The binder covers a patch of loops, helices and strands on spermidine N(1)-acetyltransferase from Piscirickettsia, a largely charged and polar surface with a few hydrophobic side chains. Nothing here has been tested at the bench: the structures and all changes in binding are computed.

The target sequence is: MDIYIRGYESNDAEDLHRIFSQKSVYSNTFQLPTPSLDKIIAKYQQRLEHNNQYSFVAVDKQLDQVIGESTISIPDTLRRSHSASFGIIVDENYRGQGIGSLLTCHVIDFCFNWLGKIRIELEVYSQNQAAIALYEKHGFKIEGHCKNYALYQGKYTDGYLMAKLKED

The starting minibinder, which is the current lead until another design beats it, is: SPRFPFTPAEEVLAGQLADAAQAYLRRAPDSKVAEIVRTLLERLQSGEVKPRDAANMFIIVFRKHGDMSDPNDREALERFEALARQ

A model of the two together, with the target as the first chain:
Amino acid sequence: MDIYIRGYESNDAEDLHRIFSQKSVYSNTFQLPTPSLDKIIAKYQQRLEHNNQYSFVAVDKQLDQVIGESTISIPDTLRRSHSASFGIIVDENYRGQGIGSLLTCHVIDFCFNWLGKIRIELEVYSQNQAAIALYEKHGFKIEGHCKNYALYQGKYTDGYLMAKLKED
Amino acid sequence: SPRFPFTPAEEVLAGQLADAAQAYLRRAPDSKVAEIVRTLLERLQSGEVKPRDAANMFIIVFRKHGDMSDPNDREALERFEALARQ
């Protein structure tokens, strides 16, 4: 399988709308079910216009399909500008193919070696054991446990705050 | 002999998907999506992708790259959709 990462482009919004429409994907993010294509287009257009956000896609080259995405966000607050946060989505049909790891490695390299950040943060639902294991494999550690963090299928789920610090 | 450690149900679905993809390629060997269908068929048969994931991937590629004015493409999409629901 020939997978590569590139910068987000506006034509990717249809593939991202398809991925966000998948139950496992919207259930494990803040995305609501049945997403509007127009709202997905608007969200990513806003990200393109902001200097503090960097969006990347993973592409299945042979199928010409976007199959994953990550956005890096930098806080506006100067005293927090040494940090970055990110999220990842992966097409549920590509689970277990190493795509989440590829995106995570790209985020780490981009943040540490090209943005000069020393701290990378993320939030993950406590039931998302596959994502927690992925992030722990890449050196992220749980720093906080948030009770009743988000609504999940009619009930509240806990969330974890995880971070990776740059090693000197 | 199969090379994939699939369950019996997965082997049935894999066989049905392979048959549908091969039937499509016989009817439309030079279609816009033919090379993509060959690639997905190879991934399924090698065990690189699970049968349920392959069923969804066939649907996705026909929706994105297929020509819905071509009855071969419409029929293939409907067949893959039916297989994914079982």

## Trial 1: N56D

What does N56D, in the binder's third helix, do? It is expected to reduce affinity sharply. Binder Asn56 packs against and hydrogen-bonds to target Asn93, whereas the variant has no reliable pose. Aspartate adds a charge and cannot donate a hydrogen bond, which may matter in this particular arrangement.

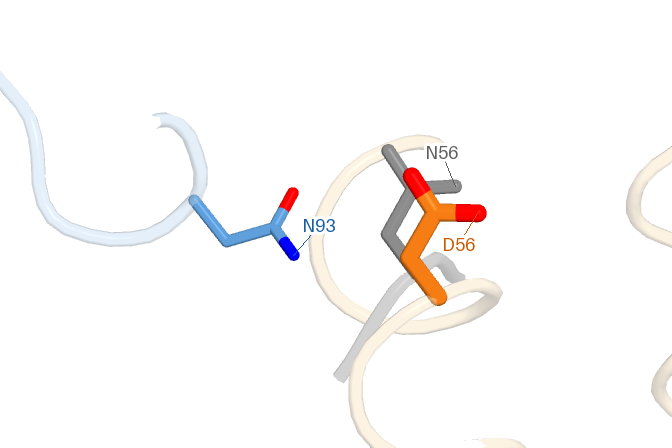
N56D beside target Asn93, with the old side chain gray, the new one orange and target residues blue. Dashes in these pictures mark polar contacts in a single prediction; the discussion ignores those that don't recur across predictions.

## Trial 2: I36Y, I60S, K64Y

How do I36Y, I60S and K64Y fare across the second and third helices? Predicted binding is much weaker. Binder Ile36 and Ile60 rest on target Leu63 and Arg18 respectively, and binder Lys64 forms a salt bridge with target Asp15. The variant cannot be placed confidently, and no single edit can be blamed.

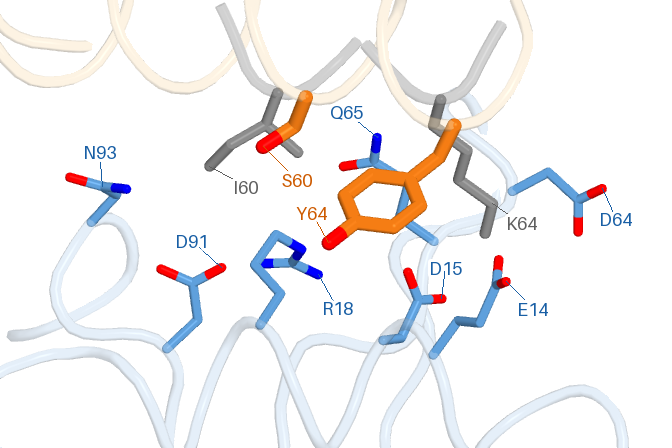
K64Y and I60S near target Glu14, Asp15, Arg18 and Asp64.

## Trial 3: L40F

Is there room for L40F in the second helix? The edit is predicted to be deleterious. Both side chains contact target Leu63, but the binder adopts a different pose, suggesting that the ring fits the original arrangement poorly.

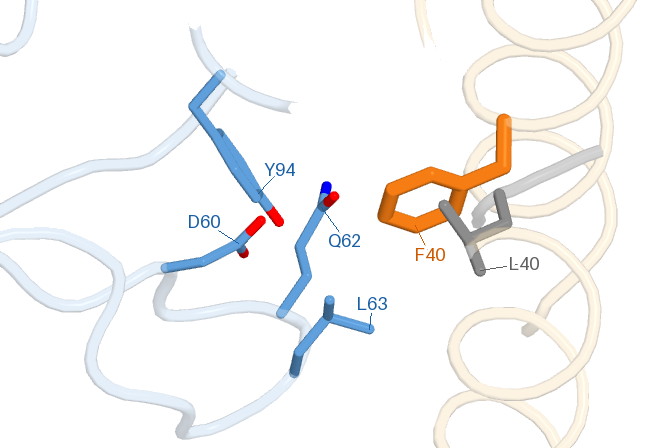
L40F with target Asp60, Gln62, Leu63 and Tyr94.

## Trial 4: N56T, I60F, K64M

What follows from N56T, I60F and K64M in the third helix? The result is a large predicted loss. The original residues contact target Asn93, Arg18 and Asp15, and no dependable pose remains. Methionine cannot keep lysine's salt bridge, but the three effects are inseparable here.

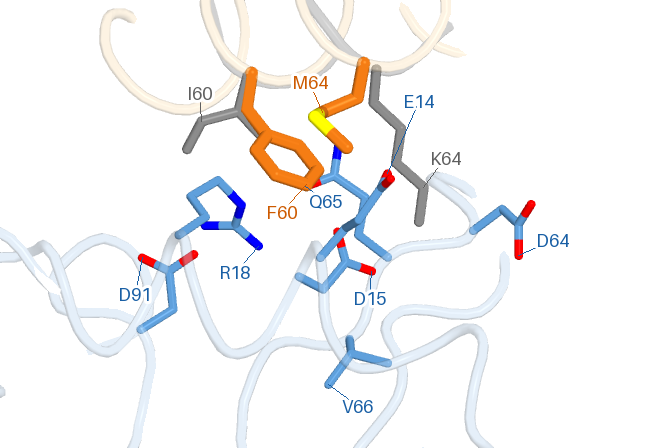
K64M and I60F, laid onto the earlier pose, near target Asp15, Arg18 and Asp64.

## Trial 5: I36V

Does the one carbon removed by I36V matter? Predicted binding is far weaker. Binder Ile36 leans on target Leu63, and with valine the complex has no trustworthy pose. The shorter side chain may not reach far enough.

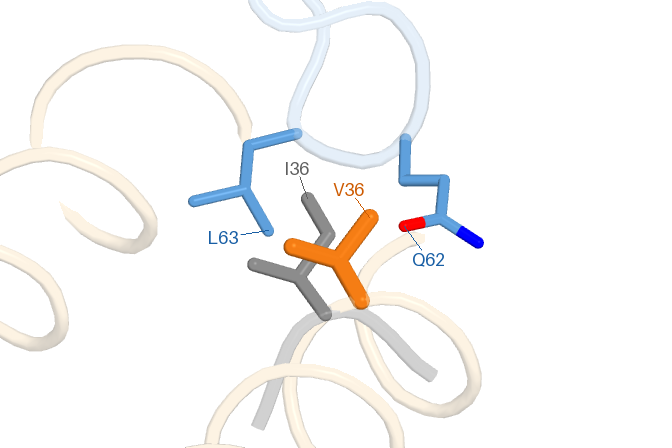
I36V beside target Gln62 and Leu63.

## Trial 6: V49I

What about V49I, in the loop between these helices? It is predicted to be neutral. Valine grazes target Met1 and Gln97; isoleucine, in a shifted pose, grazes target Leu63, Asn93 and Tyr94. Binder Lys50 gains a salt bridge to target Glu92 while binder Glu48 leaves target Met1, and such exchanges may cancel. Valine stays.

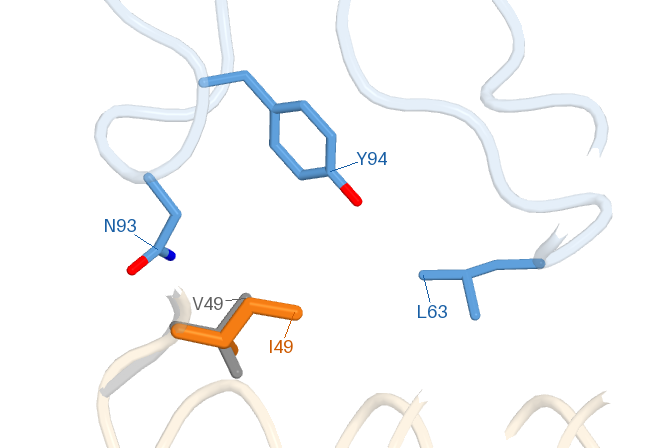
V49I, with the old binder laid onto the new pose, near target Leu63, Asn93 and Tyr94.

## Trial 7: I36R

How does I36R compare with the current lead? It is expected to enhance affinity greatly. Arginine keeps isoleucine's packing on target Leu63, adds a hydrogen bond to that residue's backbone and forms a salt bridge with target Asp64. Its long stem and charged tip apparently suit a leucine next to an acid. This becomes the current lead.

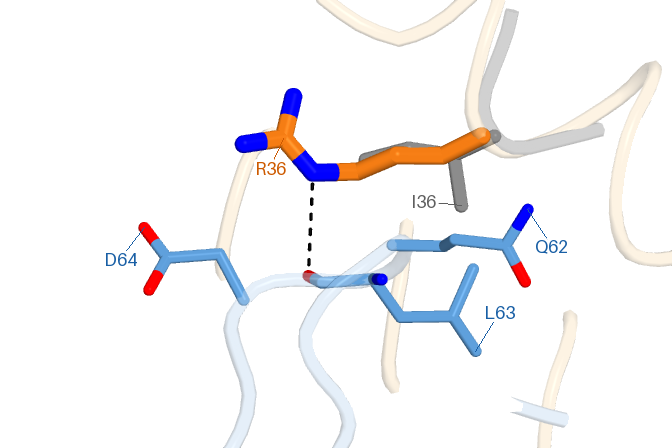
I36R with target Gln62, Leu63 and Asp64.

## Trial 8: T39S

What comes of T39S, a turn along the second helix? The edit brings a predicted loss. Threonine packs against target Gln62 and Leu63, while serine offers only a hydrogen bond to Gln62. Binder Leu40 also loses touch with Leu63, so nonpolar bulk seems more useful here than that bond.

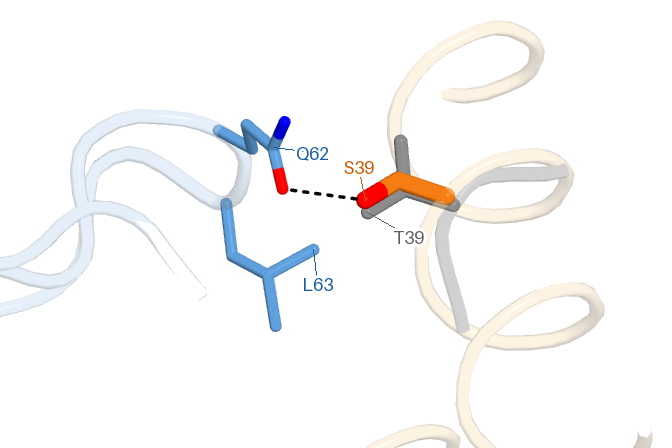
T39S beside target Gln62 and Leu63.

## Trial 9: D53I

What happens with D53I, early in the third helix? It is predicted to be strongly deleterious. Both residues touch target Asn93, but binder Glu48 loses its packing on target Met1 and its backbone hydrogen bond to target Gln97. A hydrophobe may suit these polar surroundings badly, though the contacts explain little of so large a drop.

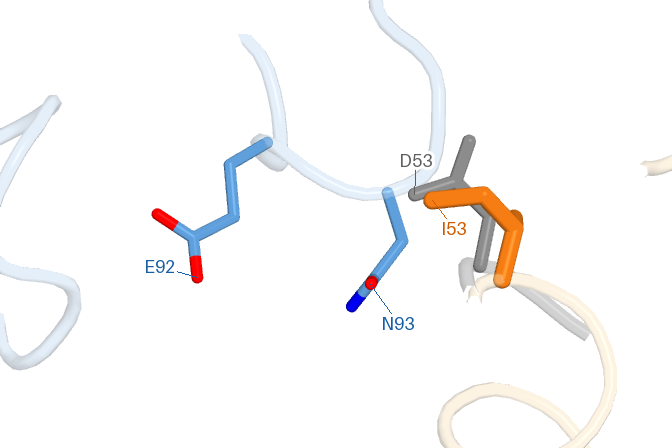
D53I near target Glu92 and Asn93.

## Trial 10: I60L

Does the change of branching in I60L register? Predicted binding is about the same. Either isomer lies against target Arg18 and Gln65, and losing binder Lys64's hydrogen bond to the backbone of target Asp64 has no evident cost. The edit is not kept.

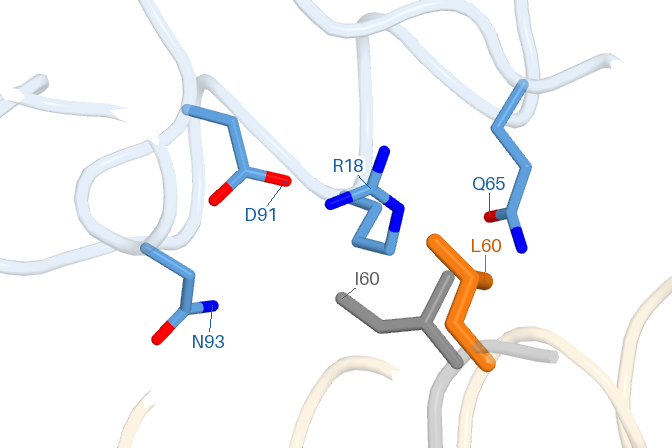
I60L with target Arg18, Gln65, Asp91 and Asn93.

## Trial 11: V61I

And V61I, at the next position? It is expected to reduce affinity. Valine packs on target Leu63, and its backbone hydrogen-bonds to target Gln65; isoleucine merely brushes Gln65. The extra carbon may prevent a close fit.

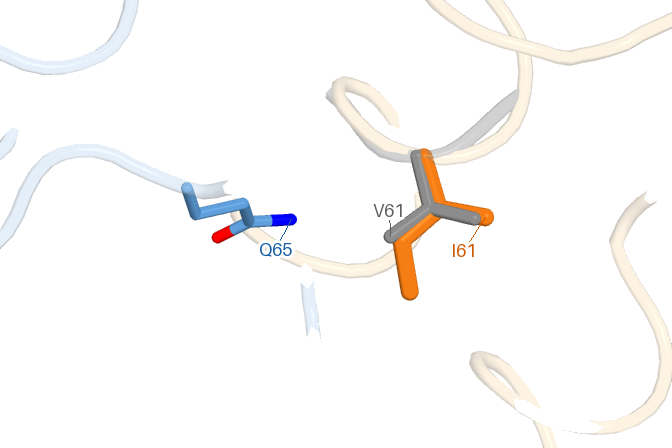
V61I, with the old binder laid onto the new pose, beside target Gln65.

## Trial 12: R43K

How does R43K, which preserves the charge, fare in the second helix? The predicted loss is large. Arginine packs against target Met1 and Leu63, forms a salt bridge with Asp60 and hydrogen-bonds to Gln62. Lysine keeps only the Leu63 contact, the pose shifts, and binder Arg36 loses its polar bonds. Arginine's broad, multi-donor tip seems to matter beyond its charge.

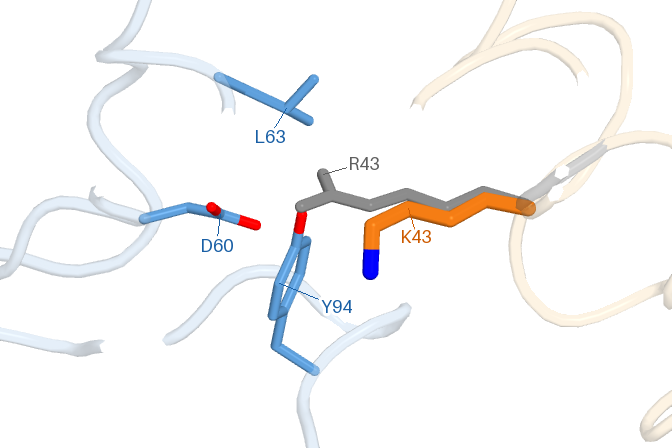
R43K, with the old binder laid onto the new pose, near target Asp60, Leu63 and Tyr94.

## Trial 13: I60R

What does I60R do in the third helix? It is predicted to be beneficial. Where isoleucine lies against target Arg18 and Gln65, arginine forms salt bridges with target Glu14 and Asp15, hydrogen-bonds to the backbone of Asn11 and still touches Gln65.

The pose shifts: binder Arg43 gains a hydrogen bond to target Tyr94 and binder Lys50 pairs with target Glu92, while binder Arg36 gives up its hydrogen bond and salt bridge. The new pairings apparently outweigh those losses, and this is now the current lead.

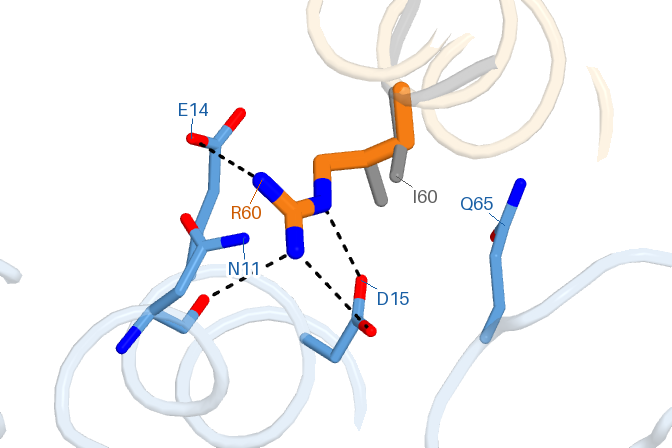
I60R, with the old binder laid onto the new pose, near target Asn11, Glu14, Asp15 and Gln65.

## Trial 14: P5S, T39I, N56D

How do P5S, T39I and N56D work together? Predicted binding is stronger, and all three carry forward. Binder position 5, in a loop, has no lasting target contact either way. Ile39 packs on target Gln62 and Leu63 as threonine does, and binder Asp53 gains packing on target Gln22.

Binder position 56 now lies against target Arg18, rather than Asn93 as in trial 1, which may explain why aspartate is tolerated. No edit can be credited alone.

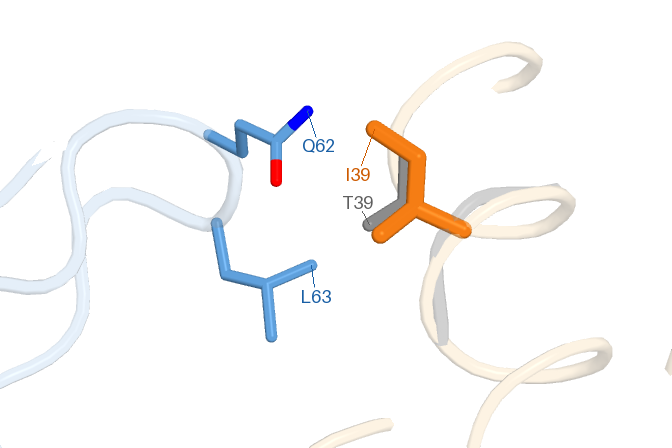
T39I beside target Gln62 and Leu63.

## Trial 15: R60I

What does reverting with R60I do now? It is expected to reduce affinity. Isoleucine touches target Glu14, Asp15 and Gln65 but cannot make arginine's salt bridges or hydrogen bond. Binder Lys64 switches from target Asp64 to Asp15, apparently without making up the difference.

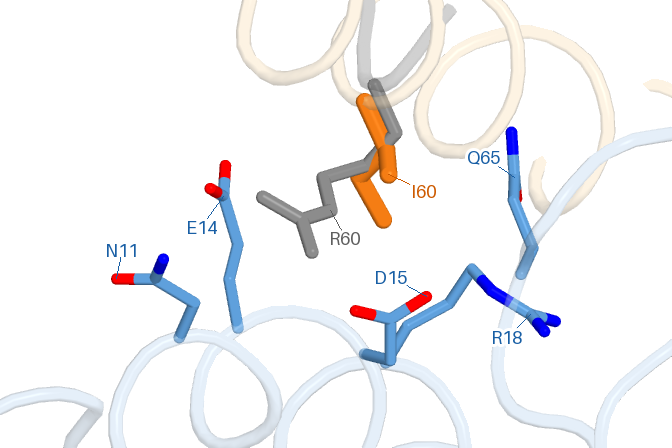
R60I with target Asn11, Glu14, Asp15, Arg18 and Gln65.

## Trial 16: D53N

What is the effect of removing a charge with D53N? Predicted binding is weaker. Aspartate now forms a salt bridge with target Arg18 and hydrogen-bonds to Gln22 and Asn93, despite the like charge of nearby Glu92. Asparagine bonds to target Glu92 and Asn93 but loses Arg18 and Gln22, which together seem worth more than the relief from repulsion.

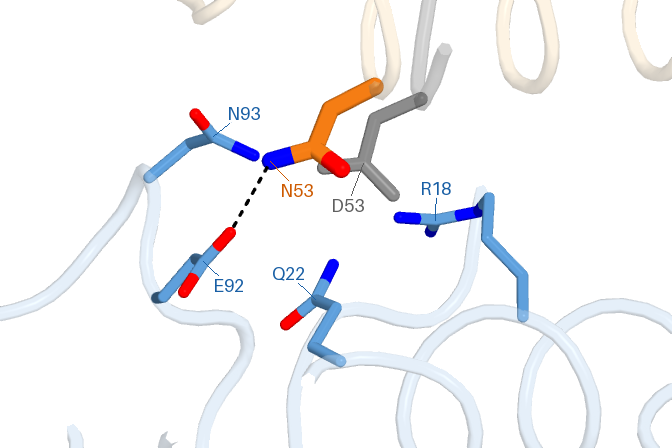
D53N among target Arg18, Gln22, Glu92 and Asn93.

## Trial 17: I39T, R60I, V61I

Where does combining I39T, R60I and V61I lead? Together they are predicted to be strongly deleterious. Binder position 39 keeps its partners, 60 loses its salt bridges to target Glu14 and Asp15, and 61 stays at the fringe. The drop exceeds that of R60I alone, so the other edits probably contribute, in unknown shares.

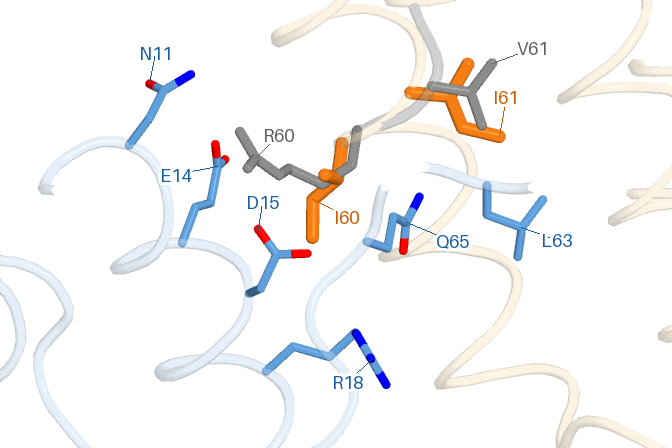
R60I and V61I near target Glu14, Asp15, Leu63 and Gln65.

## Trial 18: E48D

Does shortening a loop residue with E48D matter? The edit is predicted to be neutral and is not kept. Both acids only skim target Asn93. Binder Asp53 loses its salt bridge to target Arg18, suggesting that this bond alone does not explain trial 16.

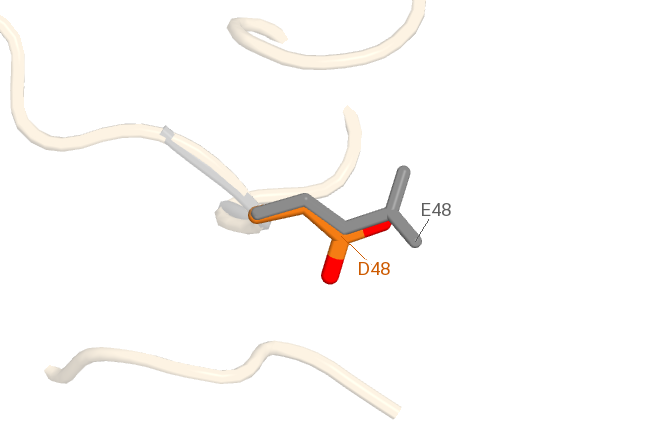
E48D, with no target residue close enough to be drawn.

## What this target wants

The best design comes from trial 14. It carries P5S, I36R, T39I, N56D and I60R, and has a confidently modelled interface and far stronger predicted binding than the start.

Its sequence is: SPRFSFTPAEEVLAGQLADAAQAYLRRAPDSKVAERVRILLERLQSGEVKPRDAADMFIRVFRKHGDMSDPNDREALERFEALARQ

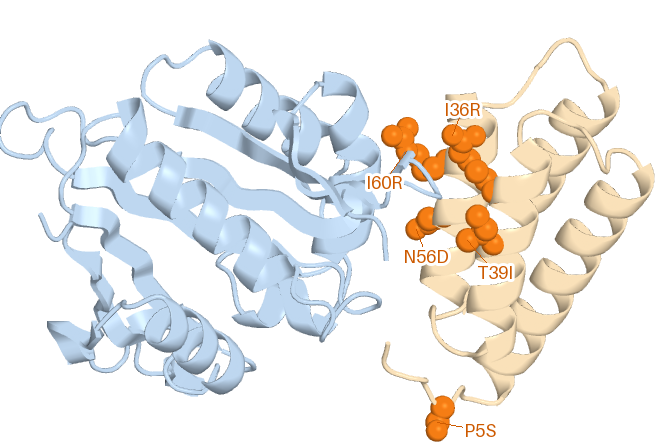
The final complex, with the target pale blue, the binder pale orange and side chains that differ from the start as orange spheres.

The predictions favor a second helix that surrounds target Leu63 with arginine at binder position 36, isoleucine or threonine at 39 and leucine at 40. Arg36 retains only its packing in the final pose. Binder position 43 calls for arginine, which links target Met1, Asp60, Gln62 and Tyr94.

On the third helix, they favor arginine at 60, facing target Glu14 and Asp15, and aspartate at 53, among target Arg18, Gln22 and Asn93. Aspartate at 56 appears acceptable beside target Arg18 but not in the starting pose. Binder loop positions 48 and 49 tolerate the conservative edits tried.

The predictions argue against shrinking binder positions 36 or 39, enlarging 40 or 61, putting lysine at 43, and removing the charge at 53 or 60.